# Side-chain swaps in a minibinder against a bAvd-like domain-containing protein

The target is a bacterial bAvd-like domain-containing protein.

Target sequence: MEDLKILQKTHDMILYGNICLKQFPRYEKHVMAANIRESMYRMLSLIIQANKKYYKKTTLQDIDVELDILRTFIRLAVDKELKYLSVSKYENWSKMLNEIGRMLGGWIKSAKK

Starting minibinder sequence: MSARELLYAFALAALRYLERYGGDDPEERRLIAEVRAEAERYRRSPEARESKRRGRRSVFEKAREFRKISGESRSGAVALARIYLRYVRAAR

Predicted complex (target, then binder):
């Protein structure tokens, strides 16, 4: 059941992330915003794959890497030098990522291989 | 400071960590080589020359800040390295 819940939370995070990405400057839409969107969708794909695999530890660890990539991108986007993302949206997006991270940690613990 | 310059600071932070504490994983070593190549391309660019006039300390200060964000860990350094490559390749 944790795998179903993490899938729903990731879906919700992607919807929120896409709202945030609309506010990025035009020159970043095909660069930073596209990279962030790719990472979000790769996370979703890896979660779906992990749900189908018997041996899933490597796939779960790949999700963890994508999560760190997303955390780092949104930290870059909120940096005072760029301000592509407001502080309040950064905090909200970070909360969603942290919740997914906690679910992922539990999933990794419960996975045998 | 521009997004490209900030991402160069990512690359410096990642390289410093992985060169000092990285293992023998072939994929990681290939990642290091790719990041080093792209960072050198930026370093020799006109944009980097202009940034140097403004002061290299700001790049190093940001690299230290990003290291704190990564948690000074191997996984964090790998994340920074991948972010740099993804951005630079998308920007081409």
């Amino acid at each position: 059941m944790e795998d179903l819940k993490i899938l729903q939370k990731t879906h919700d995070m992607i919807l929120y992330g896409n709202i945030c990405l609309k506010q990025f400057p035009r020159y970043e839409k095909h660069v930073m915003a596209a990279n962030i969107r790719e990472s979000m969708y790769r996370m979703l794909s890896l979660i779906i794959q992990a749900n189908k695999k018997y041996y899933k530890k490597t796939t779960l660890q790949d999700i963890d890497v994508e999560l760190d990539i997303l955390r780092t991108f949104i930290r870059l986007a909120v940096d005072k030098e760029l301000k592509y993302l407001s502080v309040s949206k950064y905090e909200n997006w970070s909360k969603m990522l942290n919740e997914i991270g906690r679910m992922l940690g539990g999933w990794i613990k419960s996975a045998k291989k | 400071m521009s997004a490209r310059e900030l991402l160069y600071a990512f690359a410096l932070a990642a390289l410093r960590y992985l060169e000092r504490y990285g293992g023998d994983d072939p994929e990681e070593r290939r990642l290091i080589a790719e990041v080093r190549a792209e960072a050198e391309r930026y370093r020799r660019s006109p944009e980097a020359r202009e940034s140097k006039r403004r002061g290299r300390r700001s790049v190093f200060e940001k690299a230290r800040e990003f290291r704190k964000i990564s948690g000074e860990s191997r996984s964090g350094a790998v994340a920074l390295a991948r972010i740099y490559l993804r951005y630079v390749r998308a920007a081409r």

All structures and binding changes described here are computed predictions, not laboratory measurements.

## Ile69→Gly

With Ile69→Gly, in helix 4 of the binder, predicted binding to the target gets far better. The starting design cannot be placed reliably on the target, and Gly69 makes no consistent contact, so contacts do not explain the gain. Removing a bulky side chain may let the binder's helices settle differently. This candidate becomes the parent, the best design so far, on which a new swap is made and against which it is judged.

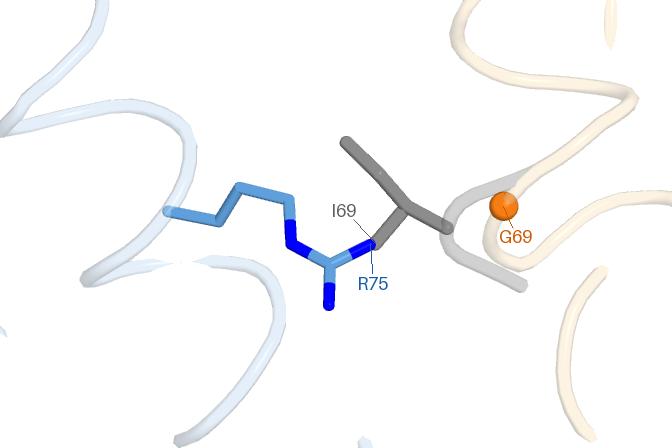
Ile69→Gly with target Arg75, showing the old side chain in gray, the new residue in orange and the target's in blue. Each close-up shows one of several predicted models, with close polar atoms joined by dashes; the discussion ignores those that don't recur across predictions.

## Phe10→Tyr

For the Phe10→Tyr candidate, we would expect binding to be weaker than the parent's. In helix 1, Phe10 rests against target Thr72 and Leu76, whereas tyrosine keeps only Leu76. The added hydroxyl may be poorly suited to this largely nonpolar contact, and phenylalanine stays.

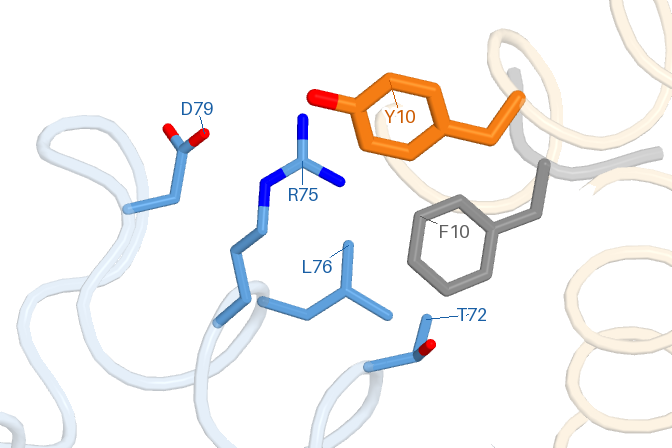
Phe10→Tyr with target Thr72, Arg75, Leu76 and Asp79.

## Phe60→Arg

When Phe60→Arg is introduced into the parent, predicted binding holds steady. Neither side chain at this helix 4 position maintains contact with the target, which may be why so large a chemical change is tolerated. Binder Ala79 gains a contact with target Asp68, but the swap is not carried forward.

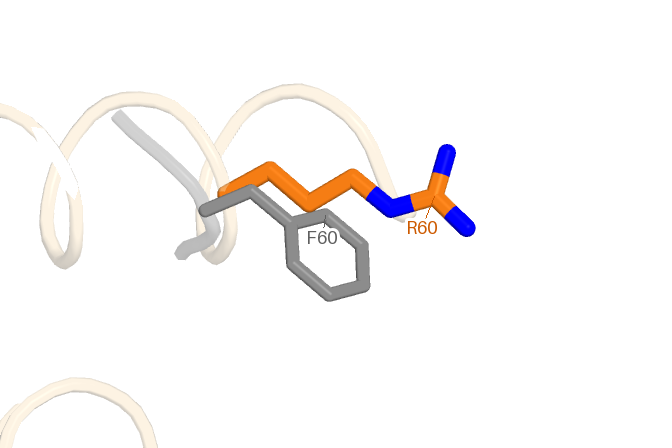
Phe60→Arg, with no target residue near enough to be drawn.

## Tyr87→Phe

Modeling suggests that, upon Tyr87→Phe, the binder loses much of its affinity. From helix 5, Tyr87 hydrogen-bonds to target Glu28 and lies against Glu28, Val31 and Met32. With phenylalanine, the complex no longer has a reliable predicted arrangement. As only the hydroxyl is removed, that group probably helps to orient this parent, and tyrosine is retained.

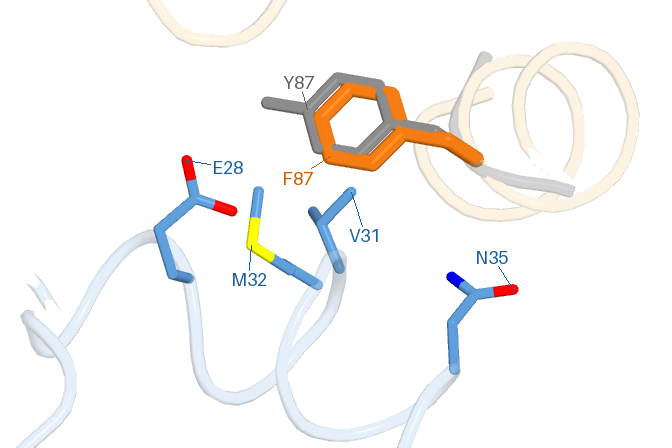
Tyr87→Phe with target Glu28, Val31, Met32 and Asn35.

## Met1→Lys

The prediction for Met1→Lys is reduced affinity. Met1, in the binder's N-terminal loop, touches target Glu81 and hydrogen-bonds to it through the backbone. Lysine keeps the contact but loses the bond, and forms no salt bridge despite its complementary charge. A new hydrogen bond from binder Arg86 to target Ser39 apparently does not compensate, and the parent stands.

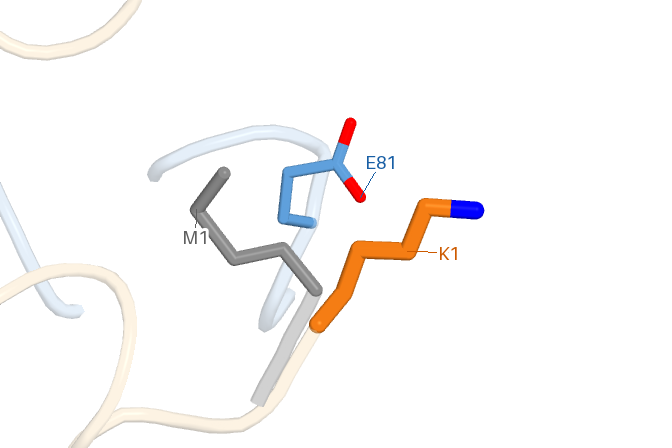
Met1→Lys with target Glu81.

## Ala79→Glu

When it comes to Ala79→Glu, predicted binding gets worse. Ala79, in helix 5, has no persistent target contact in this parent. Glutamate reaches target Asp68, bringing negative charges together, while binder Phe10 loses target Thr72. Repulsion and added bulk may both contribute, outweighing a hydrogen bond gained between binder Arg86 and target Ser39. The swap is dropped.

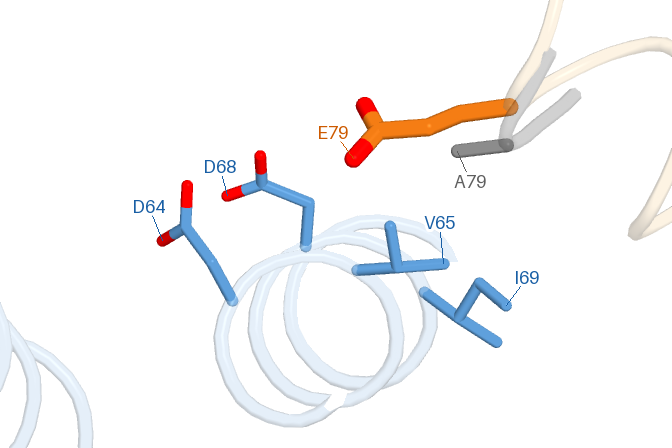
Ala79→Glu with target Asp64, Val65, Asp68 and Ile69.

## Ile83→Thr

For the Ile83→Thr candidate, we would expect binding to be far stronger than the parent's. Ile83, in helix 5, contacts target Ile69, Thr72 and Phe73, and threonine keeps Thr72 and Phe73. Around it, binder Arg82 gains target Val65, and binder Arg86 and Tyr87 both reach Phe73. Binder Tyr87 and Ala90 give up their packing against target Glu28 and Val31, respectively.

Threonine is branched like isoleucine but smaller, so it may let the helix sit more snugly, with the benefit arising through its neighbors. This candidate, carrying Ile69→Gly + Ile83→Thr, becomes the parent.

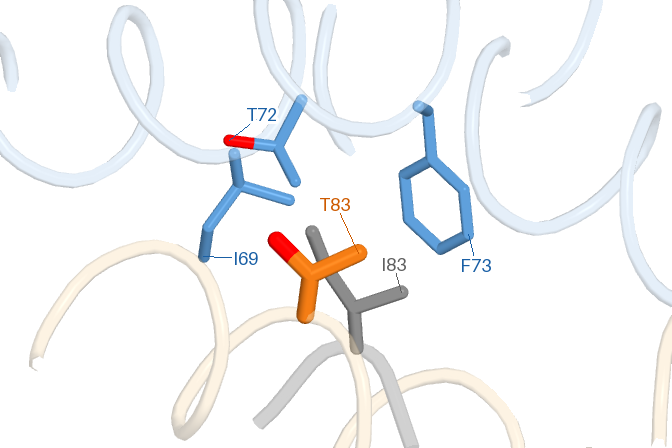
Ile83→Thr with target Ile69, Thr72 and Phe73.

## Leu80→Asn

When Leu80→Asn is introduced into the new parent, predicted binding declines. Either residue at this helix 5 position only grazes target Thr72. Binder Leu6 gains contact with target Asp79, and binder Glu65 is no longer near that like charge, neither of which explains the decline. Asparagine, being polar and a poorer helix former, may weaken the binder's own fold. Leucine stays.

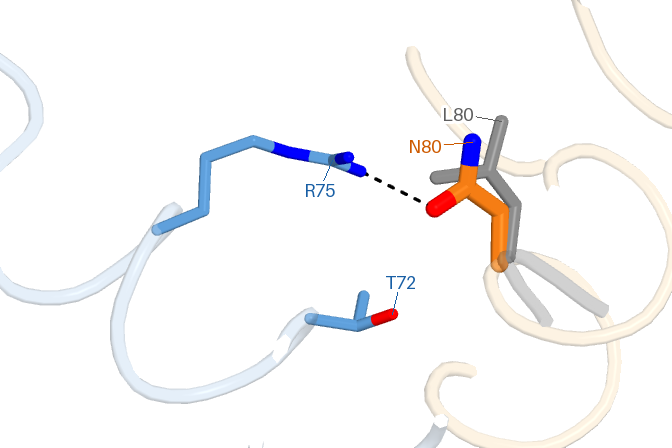
Leu80→Asn with target Thr72 and Arg75.

## Ala3→Tyr

Modeling suggests that Ala3→Tyr costs the binder a great deal of affinity. Ala3, in helix 1, sits against target Leu82. Tyrosine loses that contact and merely brushes target Tyr27, Glu28 and Val31. The ring is probably too large for a space that suits a methyl group, and the parent is kept.

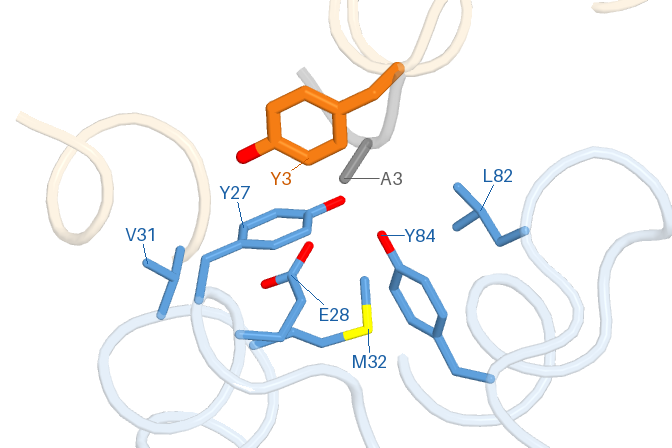
Ala3→Tyr with target Tyr27, Glu28, Val31, Met32, Leu82 and Tyr84.

## Ala79→Gln

Ala79→Gln is predicted to be strongly affinity-reducing. In the current parent, Ala79 lies against target Asp68. Glutamine touches both Asp68 and target Thr72, and hydrogen-bonds to the backbone of the former as well as to the latter. These bonds may not repay the cost of fitting a longer, polar side chain between the helices. Alanine is retained.

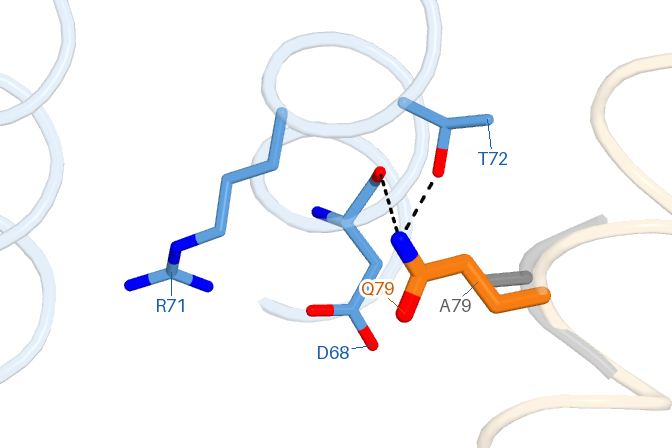
Ala79→Gln with target Asp68, Arg71 and Thr72.

## Arg86→Tyr

Turning to Arg86→Tyr, predicted binding gets far worse. Arg86, in helix 5, forms a salt bridge with target Glu66 and leans on target Ile69 and Phe73, although it lies near the target's positive Arg42. Tyrosine contacts Arg42 and Ile69 and makes a backbone hydrogen bond to target Asn35, but loses Glu66 and Phe73. Binder Leu6 and Arg82 also lose contacts, while binder Ala90 regains target Val31. The missing salt bridge is a plausible cause, and the swap is discarded.

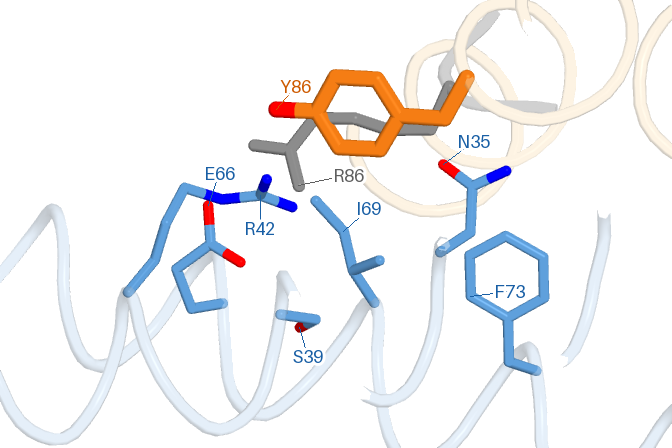
Arg86→Tyr with target Asn35, Ser39, Arg42, Glu66, Ile69 and Phe73.

## Ala79→Tyr

For the Ala79→Tyr candidate, we would expect much weaker binding than the parent's. Tyrosine keeps alanine's contact with target Asp68 and adds a hydrogen bond to it. However, binder Arg82 loses target Val65, and binder Leu6 trades target Glu81 for Asp79. The ring may push the binder out of its preferred seating, and the parent is unchanged.

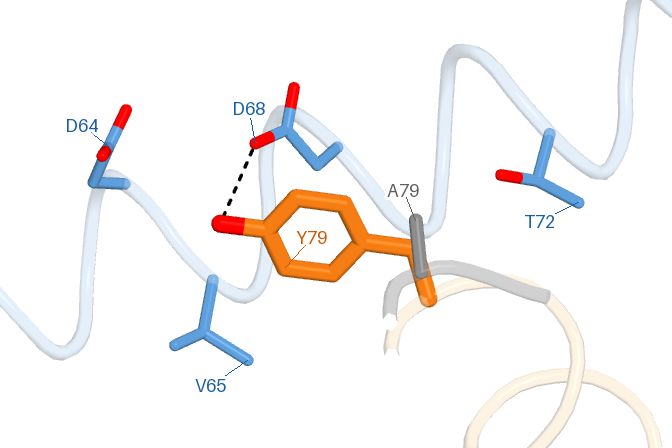
Ala79→Tyr with target Asp64, Val65, Asp68 and Thr72.

## Ala79→Ser

When Ala79→Ser is introduced into the parent, modeled binding declines. Serine replaces alanine's packing with hydrogen bonds to target Thr72 and the backbone of target Asp68. Among other shifts, binder Phe10 loses Thr72 and binder Arg86 loses target Phe73. Alanine stays. Since glutamate, glutamine, tyrosine and serine all fare worse, the position seems to need a side chain that is both small and nonpolar.

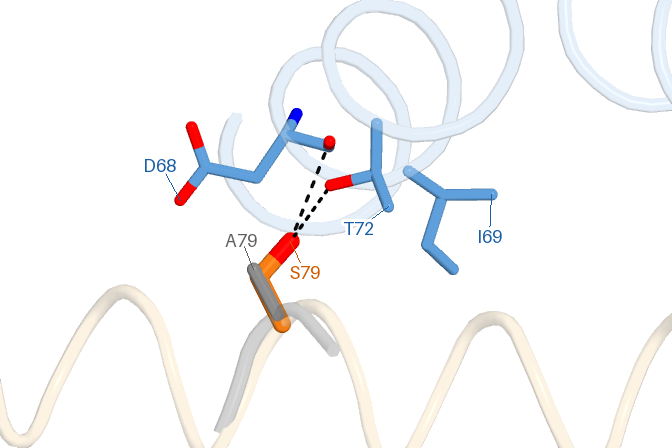
Ala79→Ser with target Asp68, Ile69 and Thr72.

## Ala90→Glu

Modeling suggests that, upon Ala90→Glu, the binder loses affinity. Near the end of helix 5, Ala90 makes only glancing contact with target Asn35. Glutamate presses more closely against Asn35 but approaches the negative charge of target Glu38, and binder Arg86 loses target Phe73. Repulsion may outweigh the added contact, and the swap is not kept.

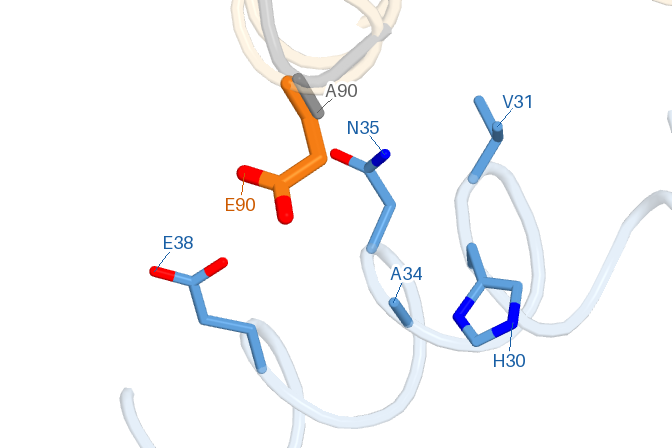
Ala90→Glu with target His30, Val31, Ala34, Asn35 and Glu38.

## Ser2→Val

The prediction for Ser2→Val is a large loss of affinity. In the N-terminal loop, Ser2 hardly reaches target Leu82, whereas valine settles against it. Other contacts appear too, but binder Met1 loses its backbone hydrogen bond to target Glu81, and binder Arg82 loses target Val65. The branched side chain may reshape the loop and shift the binder, so that a closer local fit comes at a wider cost. Serine remains.

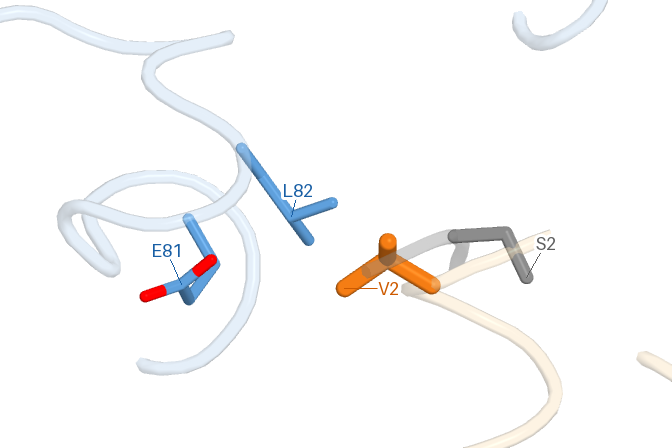
Ser2→Val with target Glu81 and Leu82.

## Arg86→Val

When it comes to Arg86→Val, predicted binding gets far worse. Valine touches target Asn35 and Phe73 but gives up arginine's contact with target Ile69 and its salt bridge to target Glu66. Tyrosine and valine each preserve a different part of the packing, yet both lack the charge, which points to the salt bridge as the important loss. Arginine is retained.

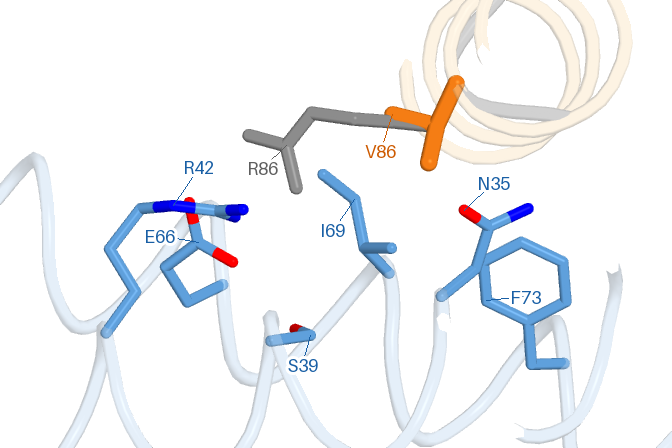
Arg86→Val with target Asn35, Ser39, Arg42, Glu66, Ile69 and Phe73.

## Lys62→Asn

For the Lys62→Asn candidate, we would expect binding to be far weaker than the parent's. From helix 4, Lys62 forms a salt bridge with target Asp79, while the shorter, neutral asparagine only skims target Glu81. Binder Met1 also loses its hydrogen bond to Glu81, and binder Phe10 loses target Thr72, suggesting that the salt bridge steadies this side of the interface. Lysine stays.

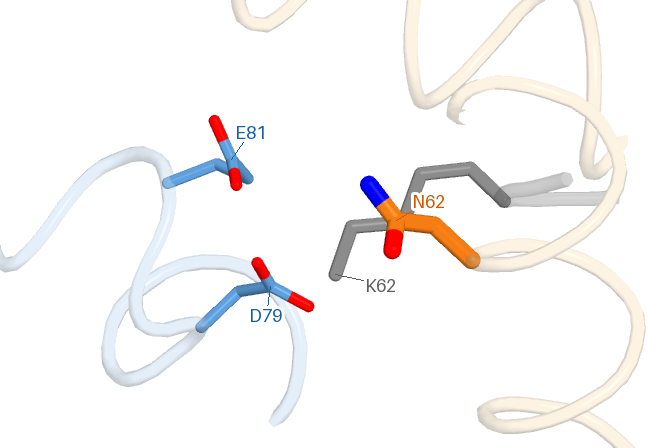
Lys62→Asn with target Asp79 and Glu81.

## Ile69→Gly + Ile83→Thr

The best design overall carries Ile69→Gly + Ile83→Thr. It is predicted to bind far better than the starting design, and its interface is modeled with confidence.

Final sequence: MSARELLYAFALAALRYLERYGGDDPEERRLIAEVRAEAERYRRSPEARESKRRGRRSVFEKAREFRKGSGESRSGAVALARTYLRYVRAAR

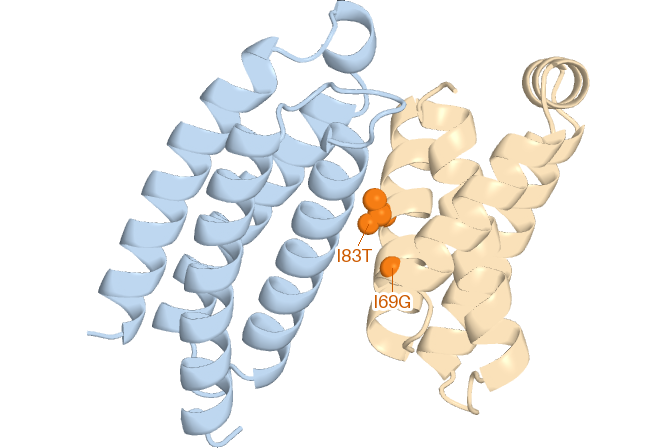
The final complex, with the target in pale blue, the binder in pale orange and Ile69→Gly + Ile83→Thr as orange spheres.

## What the predictions favor

The predictions favor close, largely nonpolar packing supported by salt bridges. On binder helix 5, the compact Thr83 meets target Thr72 and Phe73, Arg82 lies along target Val65 and Ile69, and Tyr87 covers target Val31, Met32 and Phe73. Tyrosine is preferred to phenylalanine there, although that comparison precedes Ile83→Thr. On binder helix 1, the hydrophobic Leu6, Leu7 and Phe10 gather around target Leu76, while the backbone of binder Met1 bonds to target Glu81. The roles of Leu6, Leu7 and Arg82 are inferred from contacts alone.

Long, positive side chains are favored at binder positions 62 and 86, opposite target Asp79 and Glu66. Small residues are favored at binder Ser2, Ala3, Ala79 and Ala90. Binder Gly69 and Leu80 appear to matter indirectly, whereas position 60 tolerates arginine.

The predictions argue against removing either salt bridge, placing negative charge beside target Asp68 or Glu38, adding bulk at binder positions 2 and 3, or making binder positions 10, 79 and 80 more polar. At position 79 in particular, they favor a simple methyl group even over side chains that add hydrogen bonds to the target.